On the target, Paracoccus mono-oxygenase ydhR (the sequence may be one domain of it), the binder covered a patch made of helices and the loops beside them. One edge of the patch was acidic. Next to it ran a nonpolar strip with small glycines and an aromatic ring, and a single arginine stood out as a positive point near the far end. The binder was a minibinder of 93 residues. Everything said here about structure and binding was computed; none of it was measured at the bench.

Target sequence: MQMIAHYTIRDEATFRAAFDADAEDRGLNGLSLLQLWREEATSIWALFSVSDAKAARAYLDGGARVFDSQAGVTARSHHFVETA

Starting design: SRRVLKEDTVDARRAPWVPLGKGAYVFRVIRDDGKRSIEYAITIAADKTVTVISSKDDPDVDVKVAFDNEGDAYAAIRNRSRRRASFLVEKVD

Structure prediction before any mutation:
């Protein structure tokens, strides 16, 4: 299982610093980064492998709000996906 | 005096986030079938000043506090070990 996330951000440098710092906390909630893309200066996409969907969903509904604050994320969406 | 707010477990290699209000708390993390206990004394002030003081160091377990965009506080109980731990959250009145 994988997850695709989109972030609307205020500033890429702030986002990247917080995103890199969040790697351990994300991993402890079942999310490991596979790819990070810049679509535009304020539009970032990420692909994660999901080792625990229940933990990842709980994190995204709660503690990920702390990450959003630290990273200057103004909008976030996510989609859990599987290989077709 | 301490009043129990929550008693639960943290699975191996997990870090659940717990919402907190302002005030003083003791988080107790219990490992190794009760043989190891770490207390975290936490204070969250009205001005968002946070203190976290642990009773001992543990390479695999800690508690951290941070805020969301709306100023709401959360504590992460991080268990890096390969074994489930228990935890207790007490409000200090």
């Amino acid at each position: 299982m994988q997850m695709i996330a989109h972030y609307t951000i205020r500033d890429e440098a702030t986002f990247r610093a917080a995103f890199d710092a969040d790697a351990e906390d994300r991993g402890l909630n079942g999310l490991s980064l596979l790819q990070l893309w810049r679509e535009e200066a304020t539009s970032i996409w990420a692909l994660f492998s999901v080792s625990d969907a229940k933990a990842a969903r709980a994190y995204l509904d709660g503690g990920a709000r702390v990450f959003d604050s630290q990273a200057g994320v103004t909008a976030r969406s996510h989609h859990f996906v599987e290989t077709a | 005096s301490r009043r129990v707010l929550k008693e639960d477990t943290v699975d191996a290699r997990r870090a659940p986030w717990v919402p907190l209000g302002k005030g003083a708390y003791v988080f107790r993390v219990i490992r190794d079938d009760g043989k190891r206990s770490i207390e975290y004394a936490i204070t969250i002030a009205a001005d968002k000043t946070v203190t976290v003081i642990s009773s001992k160091d543990d390479p695999d377990v800690d508690v951290k506090v941070a805020f969301d965009n709306e100023g709401d506080a959360y504590a992460a109980i991080r268990n890096r070990s390969r074994r489930r731990a228990s935890f207790l959250v007490e409000k200090v009145d």

In the starting design, the modelled interface came from two loops and three strands of the binder. Near the acidic edge, binder R14 paired with target D52, K64 with target D25, R78 with target E24 and D25, and R80 with target E24. Binder A15, in the same loop as R14, made backbone hydrogen bonds to target L28 and N29. W17 lay against target Y59, G63 and V66, and A66 also met target V66. At the far end, binder D68 and E70 paired with target R65, Y74 hydrogen-bonded to R65 and touched V66, and N69 hydrogen-bonded to target S69. Each variant below was built on the current lead, which at first was this design.

The first variant was R13S/R14K/A66L, and computed binding went down by a wide margin, so the lead was unchanged. In the lead, loop residue R14 formed a salt bridge with target D52, neighboring R13 only grazed target L28, and A66 sat on a strand against target V66. The model gave no trustworthy placement for the variant, so its new contacts are unknown. Lysine kept the positive charge at position 14, so the extra bulk of leucine at position 66 may have contributed, but the three substitutions were not separated.

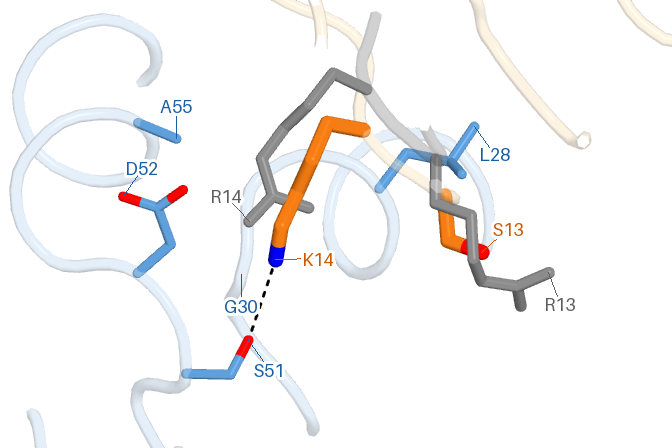
Close-up of R14K and R13S, with the old side chains in gray, the new ones in orange and target residues L28, G30, S51, D52 and A55 in blue. These views use one predicted model apiece and draw its polar contacts as dashes; some don't hold up in repeat predictions, and the text doesn't count them.

A66E was then tried alone, and computed binding went down. The lead was kept. The small alanine had rested against target V66, a nonpolar side chain. No reliable pose came back for the glutamate, but a likely reason is that a larger, charged group suited that nonpolar contact poorly.

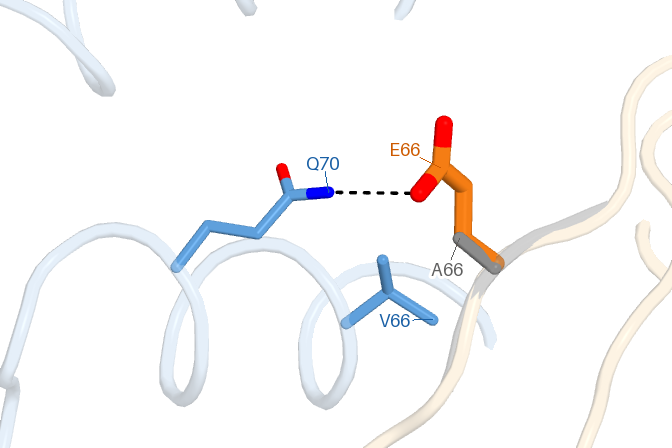
Close-up of A66E near target residues V66 and Q70.

The variant R14V/Y74W/R80Y followed, and computed binding went down steeply; the current lead stayed in place. Before the change, R14 paired with target D52, Y74 on a strand hydrogen-bonded to target R65 and touched V66, and loop residue R80 paired with target E24. The variant's own interface could not be modelled with confidence. Valine has no charge to offer D52, which may explain part of the drop, though the three substitutions came together.

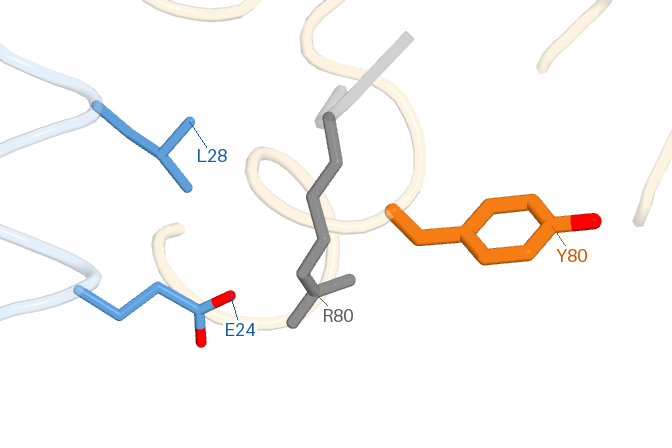
R80Y laid onto the earlier design's pose, near target residues E24 and L28.

With R13N/R31V/I53T, computed binding went up, and the variant became the current lead. Position 13, in the loop, came only marginally close to target L28 both before and after. Positions 31 and 53, on strands, had no steady contact with the target in either version. The contacts therefore do not explain the gain, and it cannot be assigned to any one of the three.

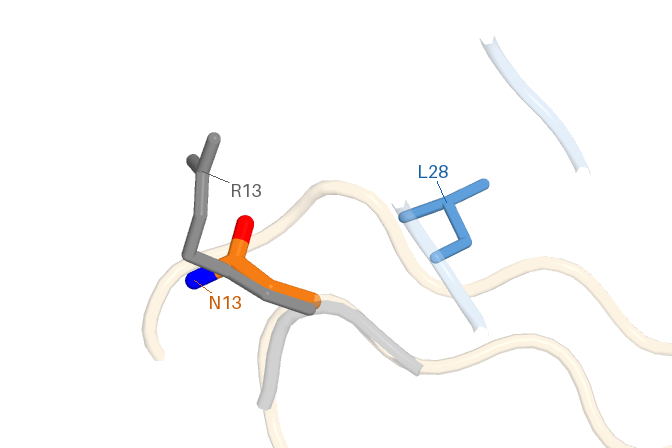
Close-up of R13N near target residue L28.

A15Q, a single substitution in the loop, came next; computed binding went up and the variant was carried forward. The backbone hydrogen bonds from position 15 to target L28 and N29 remained, as did the packing on L28. Glutamine added a hydrogen bond to target D25, while binder R78 exchanged its salt bridge with D25 for one with target E24. The gain probably reflected the longer side chain, which could reach target surface that alanine could not.

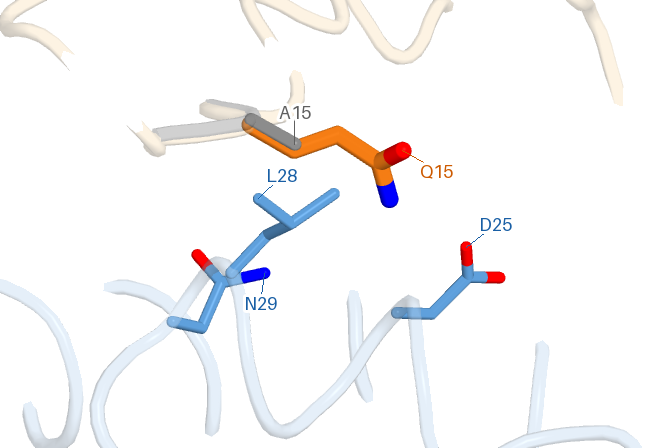
Close-up of A15Q near target residues D25, L28 and N29.

At the same position, Q15M was tested, and computed binding went up again, making this the new lead. The hydrogen bond from glutamine to target D25 was lost, but methionine packed against both D25 and L28, and the backbone bonds to L28 and N29 held. Binder R78 returned from target E24 to D25. A plausible reason is that a long nonpolar side chain suited L28 better than a polar one of similar length.

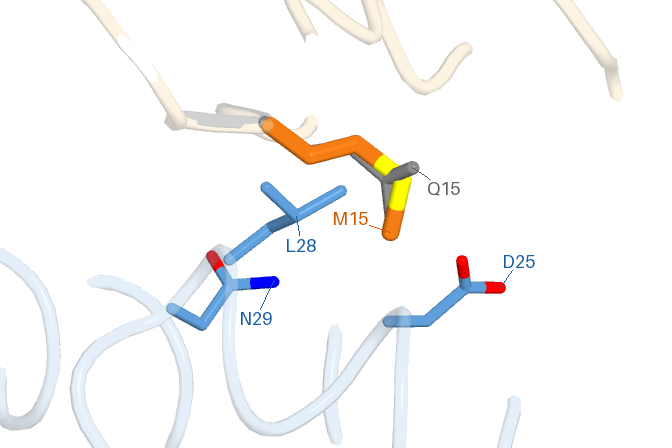
Close-up of Q15M near target residues D25, L28 and N29.

For P16L/K64S/D68E, computed binding went down sharply, and the variant was dropped. Binder D68 had paired with target R65, and glutamate kept that salt bridge while also touching target V66. Serine at position 64, on the same strand, lost the salt bridge with target D25, and leucine at 16 lost a slight contact with target N29. Elsewhere, M15 gained packing on N29 but lost its backbone bond there, N69 lost a hydrogen bond to the backbone of target V73, and Y74 no longer packed on target G62. The missing positive charge opposite D25 is a reasonable suspect, but no substitution was tested alone.

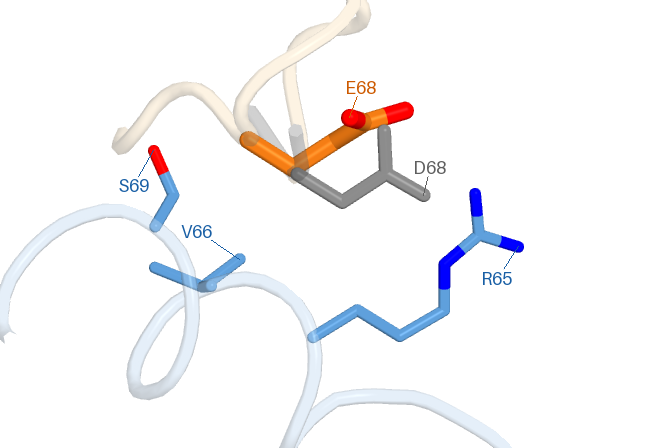
Close-up of D68E near target residues R65, V66 and S69.

R14V/A66P/F67E also sent computed binding down a long way, leaving the lead as it was. In that lead, R14 held target D52, A66 packed on target V66, and F67, beside it on the strand, came only loosely near target V66 and S69. The variant had no dependable pose. Glutamate placed a charge close to nonpolar V66, which may have hurt, but the loss of arginine and the proline were changed at the same time.

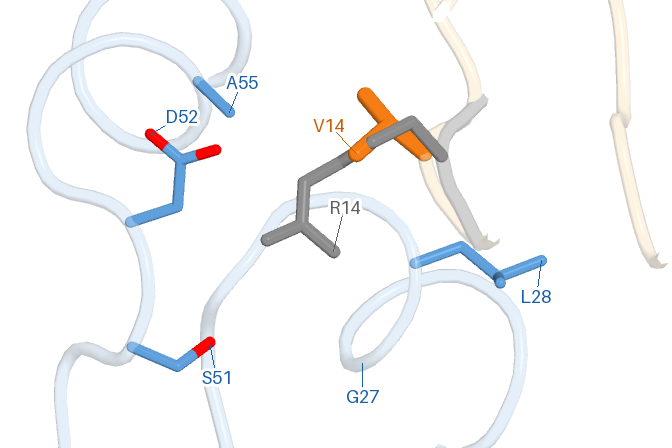
R14V laid onto the earlier design's pose, near target residues G27, L28, S51, D52 and A55.

M15Y returned to the loop position facing target D25 and L28, and computed binding went down heavily. The lead kept its methionine, which packed on both residues while its backbone bonded to L28 and N29. No confident arrangement was found for tyrosine. Its bulky, rigid ring may simply have been too large for a place that accepted slimmer, more flexible side chains.

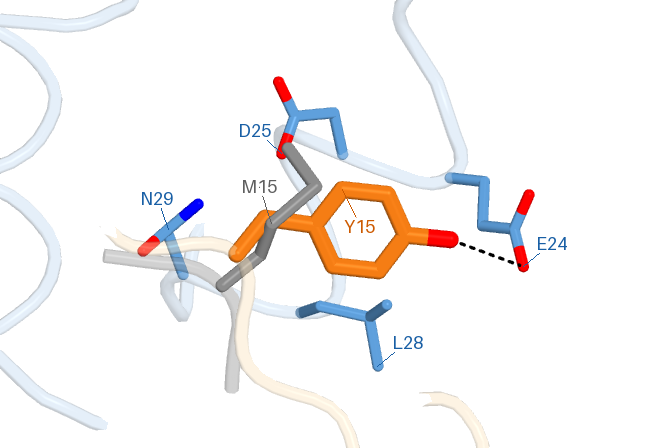
Close-up of M15Y near target residues E24, D25, L28 and N29.

In the variant D62S/Y74F/R80Q, computed binding went up, and it took over as the current lead. Binder position 62 touched nothing on the target in either version. Y74 had packed on target G62 and V66; phenylalanine covered G62, G63, R65 and V66. At position 80, the salt bridge with target E24 gave way to a hydrogen bond with the same residue plus packing on L28, and R78 gained a salt bridge with E24. The broader contact of the nonpolar ring at position 74 probably helped, though its share cannot be separated from that of the other two.

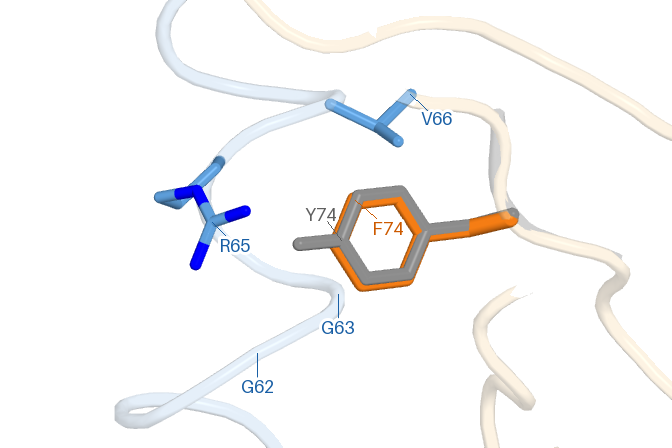
Close-up of Y74F near target residues G62, G63, R65 and V66.

F67L was made alone on the strand, and computed binding went down, so phenylalanine stayed. Position 67 remained only loosely near target V66 and S69, as before. The neighboring N69 lost its hydrogen bond to the backbone of target V73. Leucine is smaller and lacks the aromatic ring, so it may have filled the space around position 67 less well.

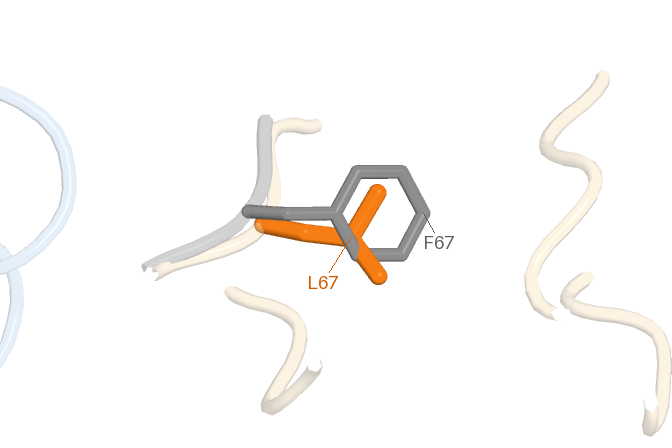
Close-up of F67L, where no target residue is close enough to be drawn.

With V61I, computed binding stayed about level, and the lead was not replaced. This strand position had no steady contact with the target before or after. The small increase in size, away from the interface, gave the prediction little to respond to.

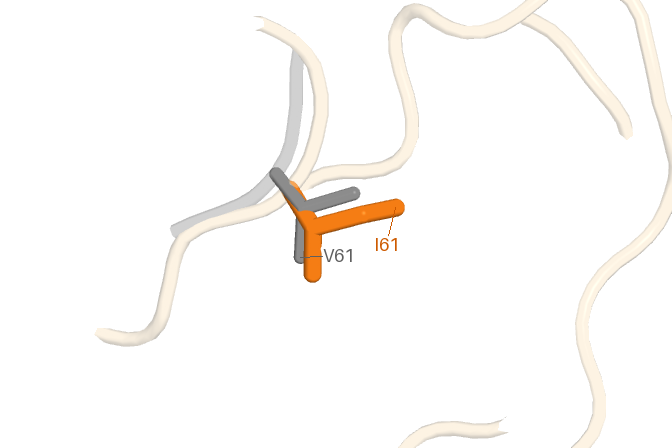
Close-up of V61I, where no target residue is close enough to be drawn.

N69D changed a loop residue at the far end of the interface, and computed binding was essentially unchanged; the lead remained. Aspartate kept the hydrogen bond and packing with target S69 but lost the hydrogen bond to the backbone of V73. That bond seems to have counted for little in the prediction, so its loss in F67L is unlikely to account for that drop.

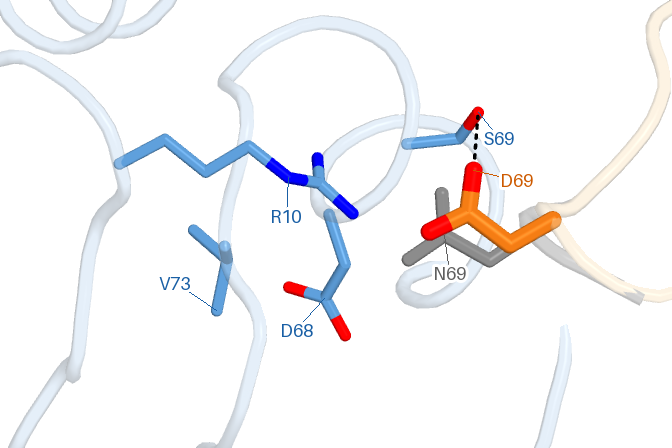
Close-up of N69D near target residues R10, D68, S69 and V73.

For R14Y/F67Y/D68S, computed binding went down drastically, and the lead held. The substitutions removed the arginine that paired with target D52 and the aspartate that paired with target R65, and altered the aromatic residue between the strand's contacts. The resulting interface could not be placed reliably. Losing two charges that faced opposite charges on the target is the likeliest cause, although the effects were not isolated.

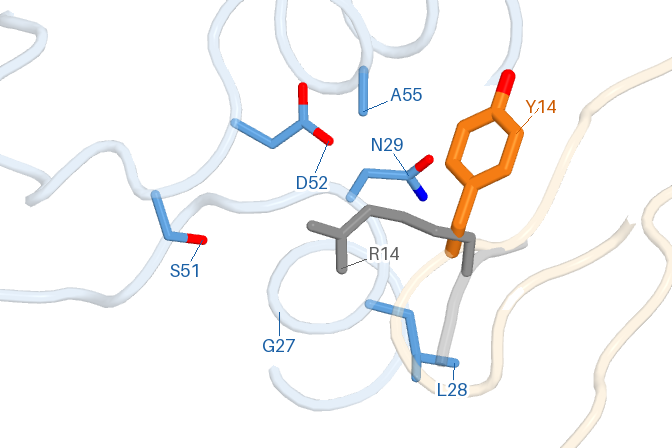
Close-up of R14Y near target residues G27, L28, N29, S51, D52 and A55.

N13A/F67M/F74L was the next variant, and computed binding went down by a large amount, so it was set aside. N13 had only skimmed target L28, and F67 had been loosely near V66 and S69, but F74 had packed across target G62, G63, R65 and V66. The model offered no clear pose. Leucine has no aromatic ring to cover that stretch, which may have mattered, with the other two substitutions as possible contributors.

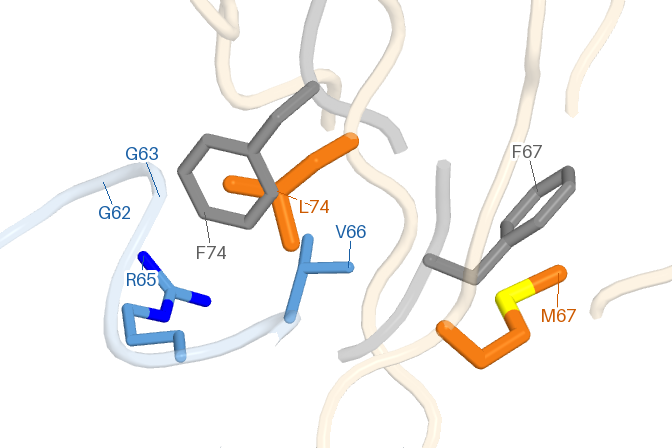
Close-up of F74L and F67M near target residues G62, G63, R65 and V66.

T9S left computed binding about where it was, and the lead was retained. Position 9 sat on the first strand without steady target contact in either version. Swapping one small hydroxyl residue for another there had no visible consequence at the interface.

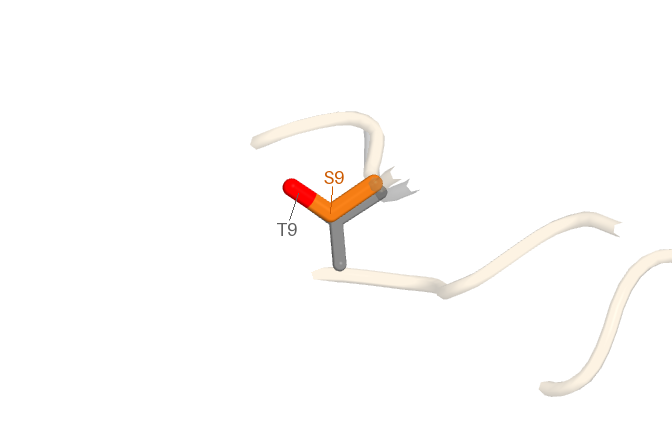
Close-up of T9S, where no target residue is close enough to be drawn.

Q80L gave no real change in computed binding, and glutamine stayed in the lead. Leucine kept the packing on target L28 but gave up the hydrogen bond to target E24, and binder R78 lost its salt bridge with E24 as well. The nonpolar contact with L28 may have offset the lost polar ones.

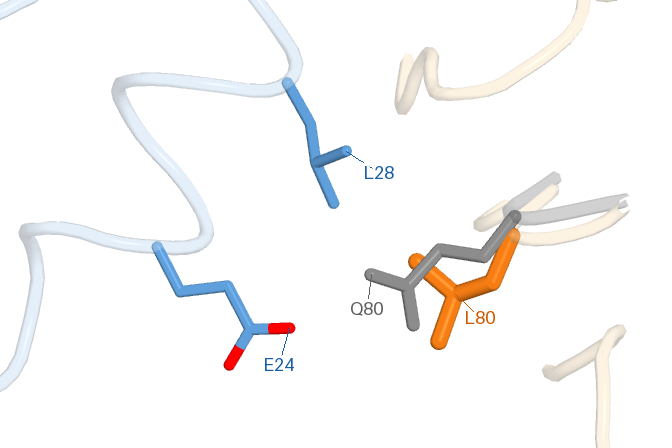
Close-up of Q80L near target residues E24 and L28.

W17K replaced the strand tryptophan, and computed binding went down very strongly; the lead was kept. The tryptophan had packed on target Y59, G63 and V66. No credible pose was returned for lysine, which probably could not replace a large aromatic surface on this nonpolar strip with its charged chain.

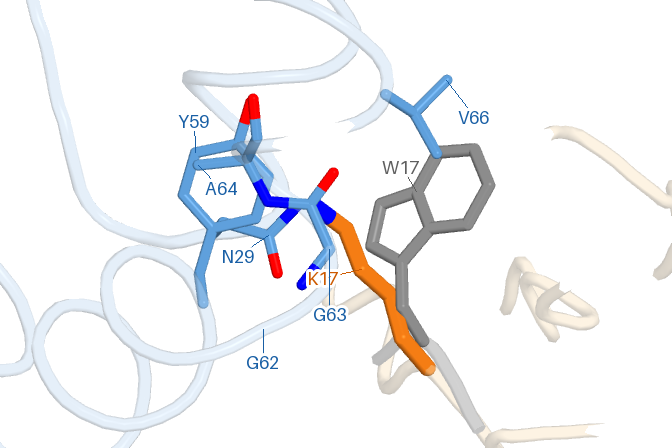
W17K laid onto the earlier design's pose, near target residues N29, Y59, G62, G63, A64 and V66.

The best design overall was therefore the lead set by D62S/Y74F/R80Q, which also carried R13N/R31V/I53T and methionine at position 15. Its computed binding was far above that of the starting design, and its interface was modelled with confidence.

Final design: SRRVLKEDTVDANRMPWVPLGKGAYVFRVIVDDGKRSIEYAITIAADKTVTVTSSKDDPDVSVKVAFDNEGDAFAAIRNQSRRRASFLVEKVD

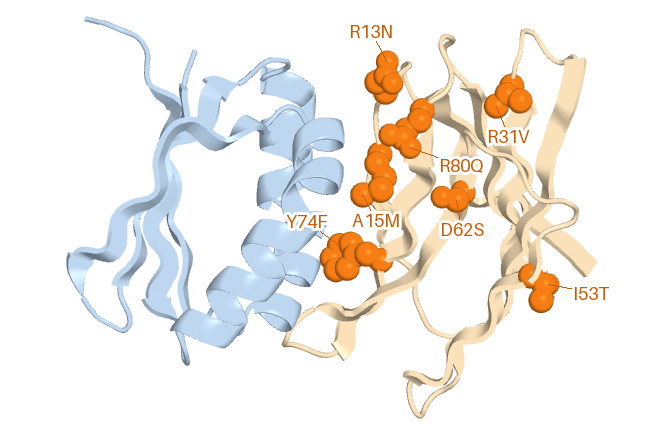
The whole final complex, with the target in pale blue, the binder in pale orange and the side chains that differ from the start as orange spheres.

The predictions favored a binder that matched each part of this patch in kind. Against the nonpolar strip of target Y59, G63 and V66, they favored a large aromatic residue at position 17; lysine there, tested alone, was strongly disfavored. Position 74 seemed to want a flat aromatic side chain over target G62, G63, R65 and V66. Phenylalanine arrived in a variant that gained and leucine in one that fell, but both had company. Position 66 favored the small alanine against target V66: glutamate alone was worse, and leucine and proline appeared only in variants that fell badly.

Position 15 gave the clearest lesson. A long, flexible side chain beside target D25 and L28 was favored, with methionine ahead of glutamine and glutamine ahead of alanine, while bulky tyrosine was to be avoided.

Around the acidic edge, the predictions leaned toward keeping positive charge at 14, 64 and 78, facing target D52, D25 and the E24/D25 pair. Every variant that changed R14 did much worse, even with lysine, but always alongside other substitutions; K64 was changed only once, in a group, and R78 never. Position 80 was more forgiving: glutamine came in with a gain, and leucine matched it. At the other end, an acid at 68 suited target R65, though this too was tested only in groups. Phenylalanine was worth keeping at 67, since leucine alone was worse, while position 69 accepted asparagine or aspartate equally. Away from the contacts, single changes at 9 and 61 made little difference, yet the unexplained gain from R13N/R31V/I53T showed that the contacts did not account for everything.